# Mutating a minibinder against RuvA

Our target is the Holliday junction branch migration complex subunit RuvA, from Actinomycetota.

Target sequence: MIAFVKGILTEISALGAVVDVGGVGMNLLTSANALKGKKVGDQVQVPTVMVVREDHMTLYGFADANEKEMFLLLQTVSGIGPRMALNAISVMGEQKLNNAIANSDIGSLTSVPGIGKKGAQRLILELSDKIATPRNMSNASWRESLITALVGLGWNRKDAAMAAEQVETPENEADLSDSLRSALKILSKSR

Starting binder sequence: GLSIEKLVESFNTKDFEVTLEKVEEKDNWYTVTIRIRSKNPFKKPKEFYEKMGVIHNGYIVLVDDDYIELSDGSAIIRIFVLKP

The predicted pose of the binder on its target:
């Protein structure tokens, strides 16, 4: 319903943040990084999700669109409510969460208070095929995806990693196929 | 360094009394149980819970999904205070 709020940050307190949007004070529950480097008096634009329950509405705020999308994705998992999703994002950040799910990293996921081993396993099981492609990740994450693809084609991991090191970082999803072709060309010549 | 008692004291407002019930220390955070009482007959403790933010006095304070309303009208919630 409310996709973002843009206005003057008027309050940061125990009762959340308030953004003055043209004379309307909007209460936000934000992730830990949503207002990083901002202070009362600053103009801000905050991506939001409104969560509606029987007796109240809560407006959650995020650092960017990627955090917002991860917030929505996490809540598709049984047992993950909005507070737990916000907590996971606040502890790990969107990129580390995405990587931990992609790599089945139970240890990282259990670093989030309230996520146990079984909760982490459920997150991985339900989300591993739904998480974002490497273009929203660090160079290491897309390179790991390339290595995994090469190993799946029959190359040993050491050779795949060496070839992946020599390939340019893709700028979008379509470029991963080009990256794979480039790595295969390198591997065919390494003999 | 971090005093959980002083942090929880800072949660008190004109409308809500917040008291420390329990502290459990973990490797990277404290699990803290707090009690919330309303000081305003027109406001319920759930209002405080629903609005409680993440950053308090420079610390990251995470709020659990659980909210337990007691028969005396107060509420119990669990929070997690990240170690710096």
């Amino acid at each position: 319903m409310i996709a973002f709020v843009k206005g003057i940050l008027t309050e940061i307190s125990a009762l959340g943040a308030v953004v003055d949007v043209g004379g309307v004070g909007m209460n936000l529950l934000t992730s830990a990084n949503a207002l990083k480097g901002k202070k009362v008096g600053d103009q801000v634009q905050v991506p939001t999700v409104m969560v509606v329950r029987e007796d109240h509405m809560t407006l959650y705020g995020f650092a960017d669109a990627n955090e917002k999308e991860m917030f929505l994705l996490l809540q598709t998992v049984s047992g993950i409510g909005p507070r737990m999703a916000l907590n996971a994002i606040s502890v790990m950040g969107e990129q580390k969460l995405n990587n931990a799910i992609a790599n089945s990293d139970i240890g990282s996921l259990t670093s989030v208070p309230g996520i146990g081993k079984k909760g982490a396993q459920r997150l991985i099981l339900e989300l591993s095929d739904k998480i974002a492609t490497p273009r929203n990740m660090s160079n290491a994450s897309w390179r790991e995806s390339l290595i995994t693809a090469l190993v799946g084609l029959g190359w040993n991991r050491k050779d795949a990693a060496m070839a992946a090191e020599q390939v340019e970082t893709p700028e979008n999803e379509a470029d991963l196929s080009d990256s794979l072709r480039s790595a295969l060309k390198i591997l065919s010549k390494s003999r | 360094g971090l005093s959980i008692e002083k942090l929880v004291e800072s949660f008190n407002t004109k409308d809500f009394e917040v008291t420390l019930e329990k502290v459990e220390e973990k490797d990277n955070w404290y699990t803290v149980t707090i009690r919330i009482r309303s000081k305003n007959p027109f406001k319920k403790p759930k209002e405080f819970y629903e609005k409680m933010g993440v950053i308090h006095n420079g610390y990251i304070v995470l709020v659990d999904d659980d909210y337990i309303e007691l028969s005396d009208g107060s509420a119990i919630i669990r929070i997690f205070v990240l170690k710096p």

Every structure and outcome we discuss is a computed prediction, not a laboratory measurement.

Design 1. We begin by mutating the binder from I to A at position 60, where the isoleucine rests against the target's A32. Predicted affinity is essentially unchanged, so the starting design remains our parent. Alanine makes no lasting contact, which suggests that this bit of packing contributes little.

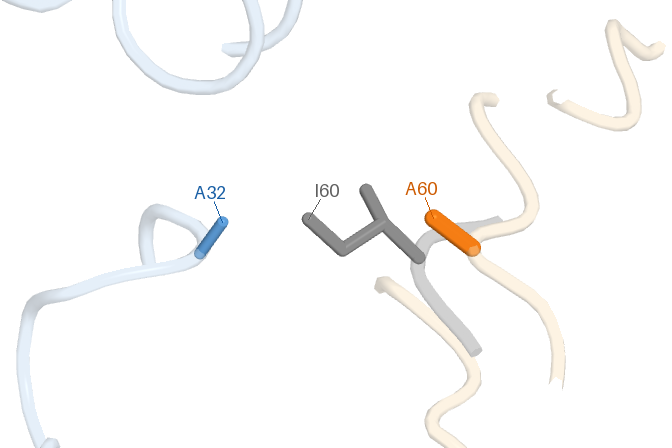
I to A at position 60 beside the target's A32, with the old side chain gray, the new one orange and the target blue. Each close-up shows one of several predicted models, with close polar atoms joined by dashes; some don't hold up in repeat predictions, and the text doesn't count them.

Design 2. Next comes D to E at position 65. This loop aspartate hydrogen bonds to the target's backbone at G81, R83 and M84. Predicted affinity rises, and this becomes the parent. Glutamate keeps the bonds to R83 and M84 and still packs against G81 and R83, while binder I55 gains contact with target A32. The extra reach may let the binder settle more comfortably.

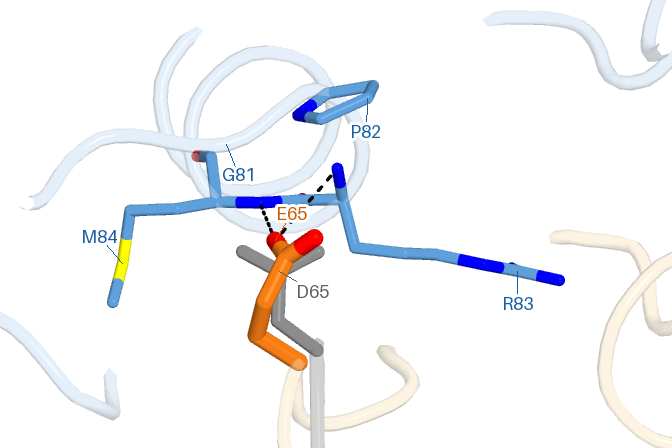
D to E at position 65, with target residues G81 through M84.

Design 3. We pair W to Y at position 29 with G to P at position 53. The tryptophan lies against target P113, and the glycine shares a backbone hydrogen bond with target A14. Predicted affinity falls sharply, and we keep the parent. The binder cannot be placed reliably. Proline restricts the backbone and lacks an amide hydrogen, so it may disrupt the loop, but either mutation could contribute.

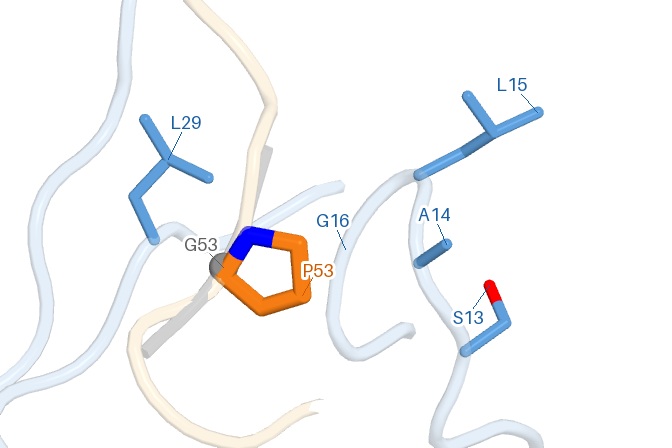
G to P at position 53, with target residues S13 through G16 and L29.

Design 4. Here we have K to I at position 51 and I to S at position 55, where the old residues touch target L15 and A32, respectively. The pair is expected to enhance affinity, and both carry forward. Binder I51 stays against L15, S55 only grazes target S13, and binder Y49 gains packing with target R83. Isoleucine plausibly suits a leucine neighbor better than lysine does, though we cannot divide the credit.

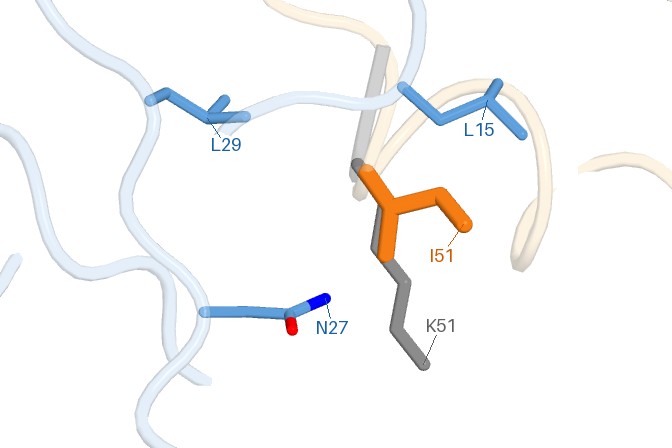
K to I at position 51, near target L15, N27 and L29.

Design 5. Now take Y to E at position 49. This helix tyrosine both packs against and hydrogen bonds to target R83. Predicted affinity falls steeply, so tyrosine stays. Glutamate retains only the backbone bond, and binder K46 loses its salt bridge to target D55. An opposite charge is apparently no substitute for a broad ring lying against this arginine.

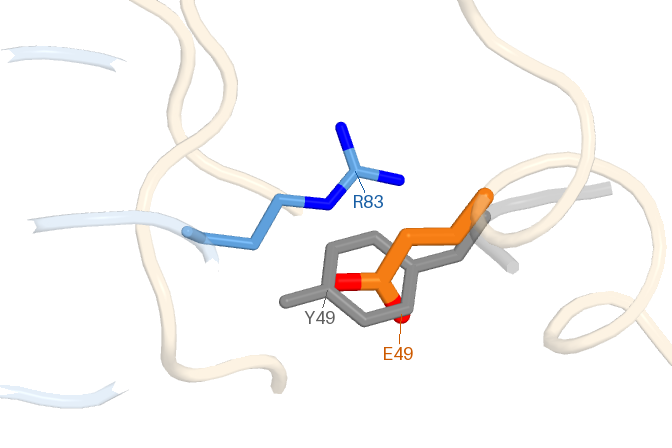
Y to E at position 49, beside target R83.

Design 6. We try G to T at position 53, the loop glycine bonded to the backbone of target A14. This is expected to reduce affinity greatly, and the parent stands. Threonine keeps the bond and adds packing with target A14 and G16, but binder Y49 stops packing against target R83. In this parent, fitting a side chain here may cost contact elsewhere.

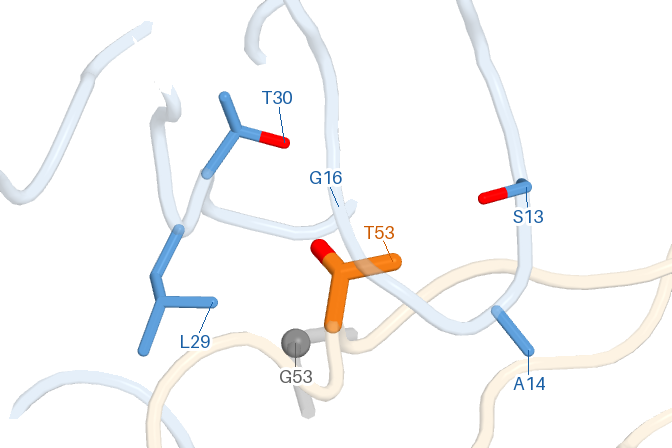
G to T at position 53, among target A14, G16, L29 and T30.

Design 7. Three mutations arrive together: K to R at position 46, I to H at position 51 and I to R at position 60. The lysine pairs with target D55, and the isoleucines touch target L15 and A32. Predicted affinity falls, and none is kept. On the target, R46 now meets H56, H51 contacts L15, N27 and the G16 backbone, and R60 bonds to the S90 backbone. These contacts may not repay the lost salt bridge.

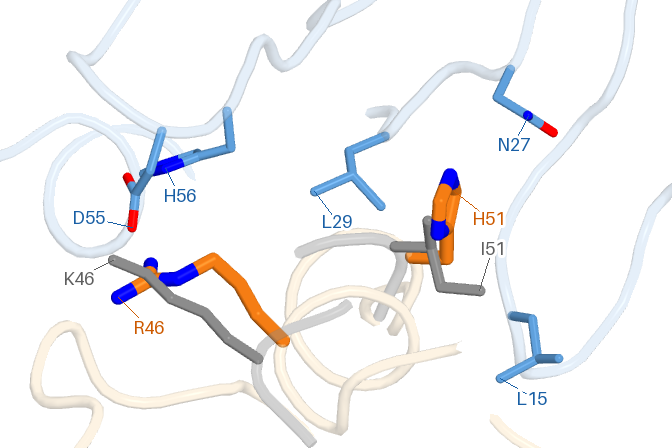
I to H at position 51 and K to R at position 46, with target L15, N27, D55 and H56.

Design 8. Consider G to M at position 53 with V to H at position 54. The glycine bonds to target A14, and the valine sits against target A32 and L86. Predicted affinity falls a long way, so we keep neither. Methionine packs against target I12, A14 and G16, and histidine bonds to target N87 and S90, but binder M52 loses its backbone bond to target R83. Two bulky neighbors may distort the loop.

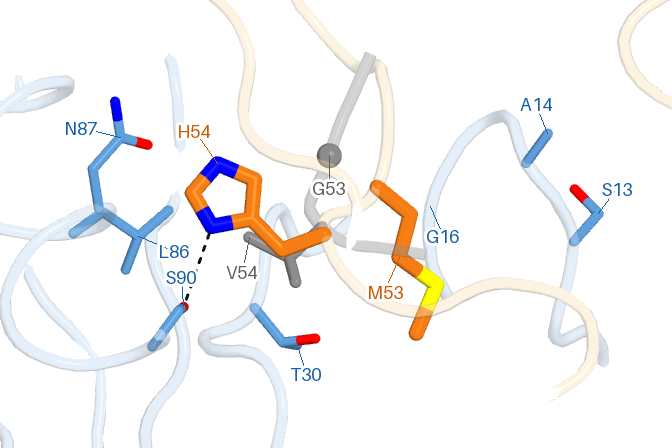
G to M at position 53 and V to H at position 54, with target A14, G16, L86, N87 and S90.

Design 9. We combine K to L at position 46, M to R at position 52 and S to N at position 55. On the target, the old residues respectively pair with D55, bond through the backbone to R83 and brush S13. The set is expected to reduce affinity severely and is dropped. The binder shifts, its R52 only skims target I12 and S13, and the other two make no stable contact. Losing the salt bridge and hydrogen bonds to target R83 and H56 probably contributes.

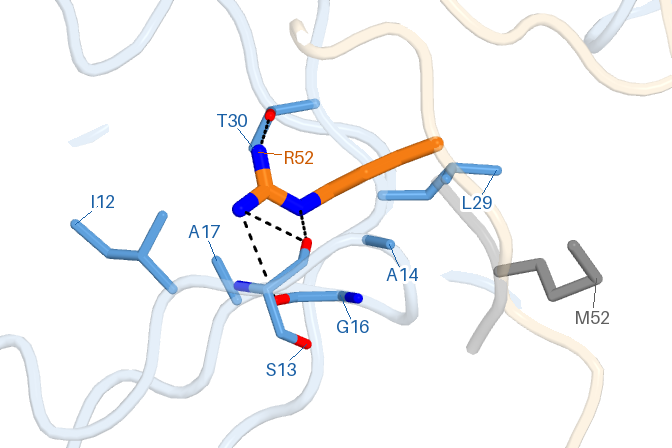
M to R at position 52 near target I12 and S13, with the old binder overlaid on the new pose.

Design 10. The mutation is F to Y at position 11, in the binder's first helix, against target A14. Predicted affinity rises, giving us a new parent. Tyrosine touches the same alanine, so the contacts do not explain the gain.

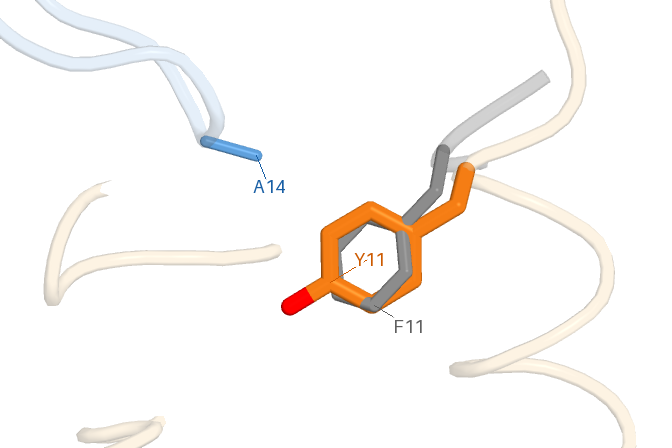
F to Y at position 11, beside target A14.

Design 11. On this parent we revisit G to T at position 53, the backbone partner of target A14. Predicted affinity again falls sharply, and glycine stays. Threonine keeps that bond, packs against target A14 and G16, and adds a hydrogen bond to the backbone of target T30. Nothing in these contacts accounts for the loss.

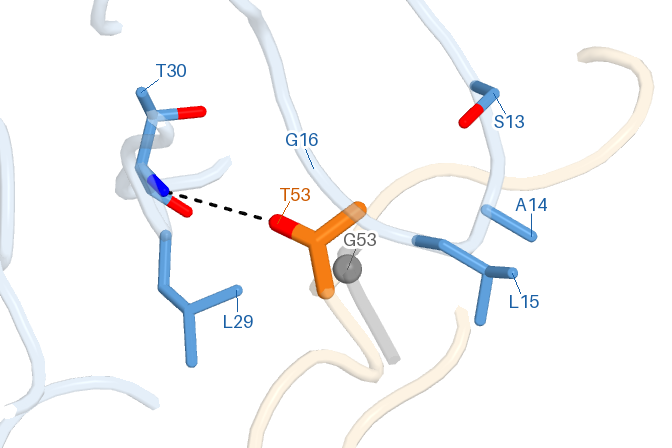
G to T at position 53, with target S13 through G16, L29 and T30.

Design 12. We reverse a charge with K to E at position 46, where lysine forms a salt bridge with target D55. This is expected to reduce affinity substantially, so the parent is unchanged. Glutamate finds no steady partner. The likely cost is replacing an attraction with another negative charge near D55.

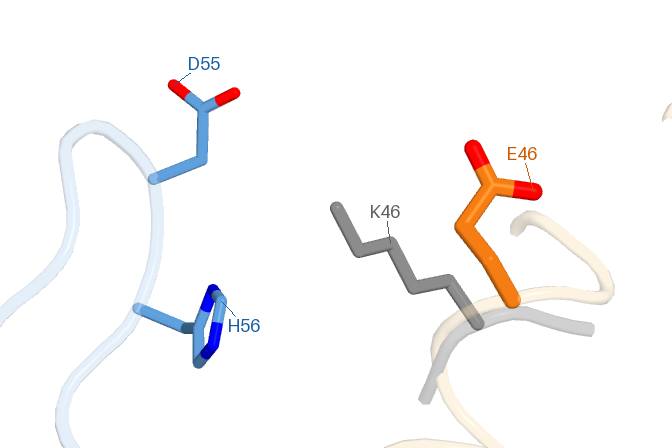
K to E at position 46, near target D55 and H56.

Design 13. This design has Y to S at position 11, G to A at position 53 and H to E at position 56. All three old residues contact target A14. Predicted affinity falls heavily, and we discard the set. No dependable binding arrangement emerges. Removing two rings may leave A14 poorly covered, but we cannot single out a mutation.

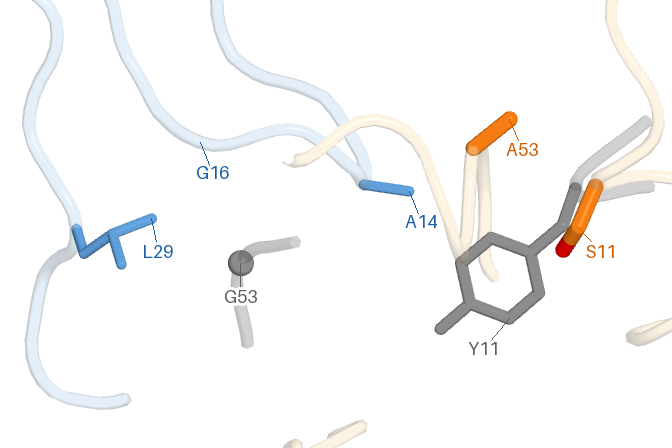
G to A at position 53 and Y to S at position 11, overlaid on the parent's pose near target A14, G16 and L29.

Design 14. We make W to Y at position 29, E to N at position 65 and F to Y at position 80. Both rings touch target P113, while the glutamate bonds to the target's backbone at R83 and M84. Together they are expected to reduce affinity greatly, and none carries forward. The tyrosines still reach P113, but asparagine hardly meets R83 and M84. Being shorter and neutral, it probably anchors less well, though the ring changes may also matter.

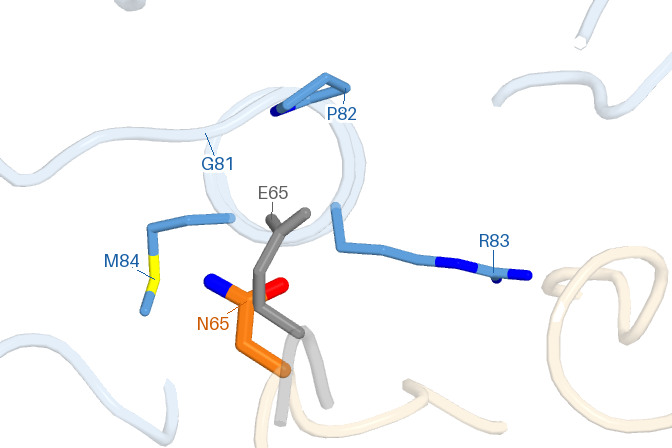
E to N at position 65, with target G81 through M84.

Design 15. Now come F to L at position 48, E to D at position 50 and L to D at position 62. On the target, the phenylalanine touches L15, the glutamate bonds to H56 near D55, and the leucine lies against N87 and P113. Predicted affinity falls steeply, leaving the parent in place. The binder's position becomes uncertain. Burying a charge where leucine sat is one possible cause.

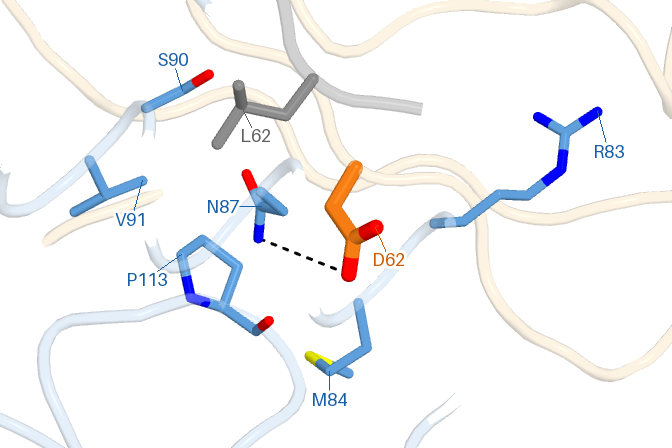
L to D at position 62, with target residues including N87, V91 and P113.

Design 16. Here is W to Y at position 29 on its own, where tryptophan rests on target P113. Predicted affinity falls, so tryptophan stays. Tyrosine keeps the contact, but its smaller ring presumably covers the proline less fully. The loss is milder than in designs 3 and 14, suggesting that their other mutations add to the cost.

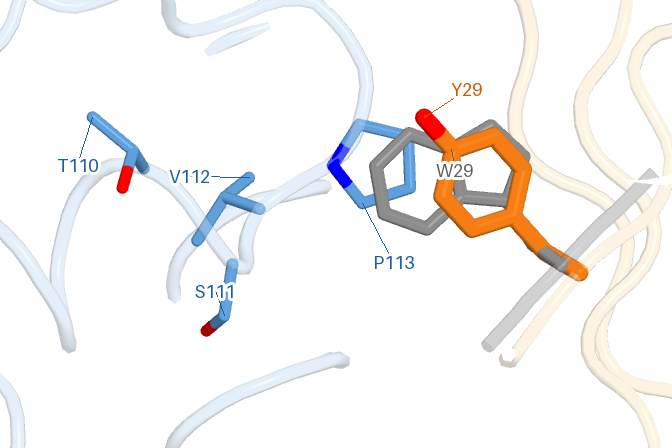
W to Y at position 29, beside target T110 through P113.

Design 17. We turn to F to L at position 80, another binder ring against target P113. The mutation is expected to reduce affinity sharply and is not kept. Without a trustworthy placement we cannot inspect new contacts. Prolines often stack against aromatic faces, and leucine's lack of one may explain the result.

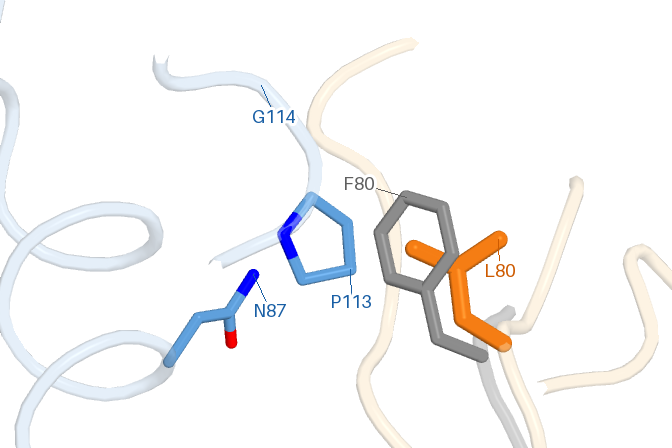
F to L at position 80, near target N87, P113 and G114.

Design 18. We combine S to A at position 38, E to R at position 50 and G to T at position 53. The serine has no steady target contact, the glutamate bonds to target H56 close to the like-charged D55, and the glycine bonds to target A14. Predicted affinity rises, and all three are kept. Binder A38 makes no stable contact, while R50 forms a salt bridge with D55 and packs against H56. Threonine keeps the A14 bond, packs against target A14, G16 and L29, and bonds to the backbone of target T30. Turning repulsion into attraction is a plausible reason for the gain, though no design isolates it. Since threonine alone does poorly twice, its effect seems to depend on the accompanying mutations.

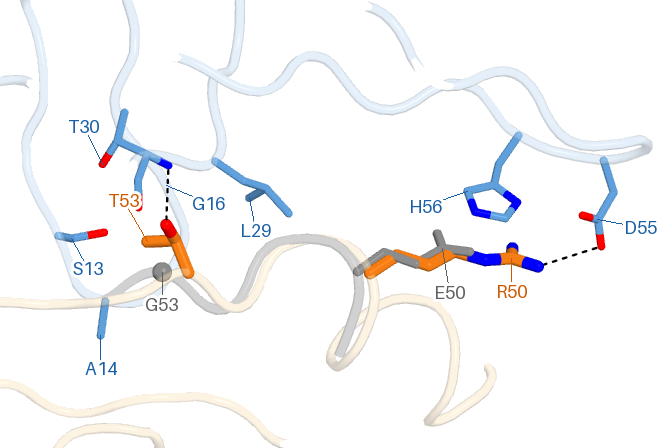
G to T at position 53 and E to R at position 50, with target A14, G16, L29, T30, D55 and H56.

Design 18 is our best overall, with predicted affinity far above that of the starting binder.

Its sequence: GLSIEKLVESYNTKDFEVTLEKVEEKDNWYTVTIRIRAKNPFKKPKEFYRIMTVSHNGYIVLVDEDYIELSDGSAIIRIFVLKP

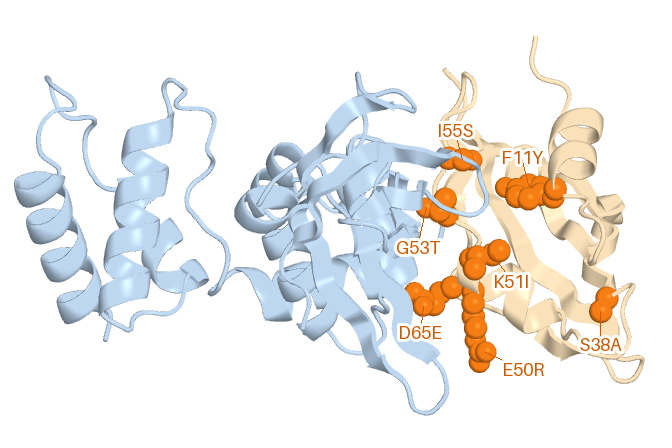
The final complex, with the target pale blue, the binder pale orange and side chains that differ from the start as orange spheres.

So what does RuvA want from a binder? Around the target's P113, the predictions favor aromatic rings, W at binder position 29 and F at 80. Around the target's R83, they favor Y at 49 for packing and E at 65 for reaching the backbone. The target's A14 and L15 appear to suit rings and hydrophobic side chains, with Y at 11, F at 48 and I at 51, though only position 11 is tested alone. Near the target's D55, the predictions favor positive charge, supplied by binder K46 in the earlier parents and R50 in the best design.

They argue against acids at binder positions 46 and 49, against smaller side chains facing the target's proline and, less certainly, against a charge at 62. Position 53 calls for particular care: the predictions favor glycine over threonine as a lone change, and accept threonine only in the design that also carries R50 and A38.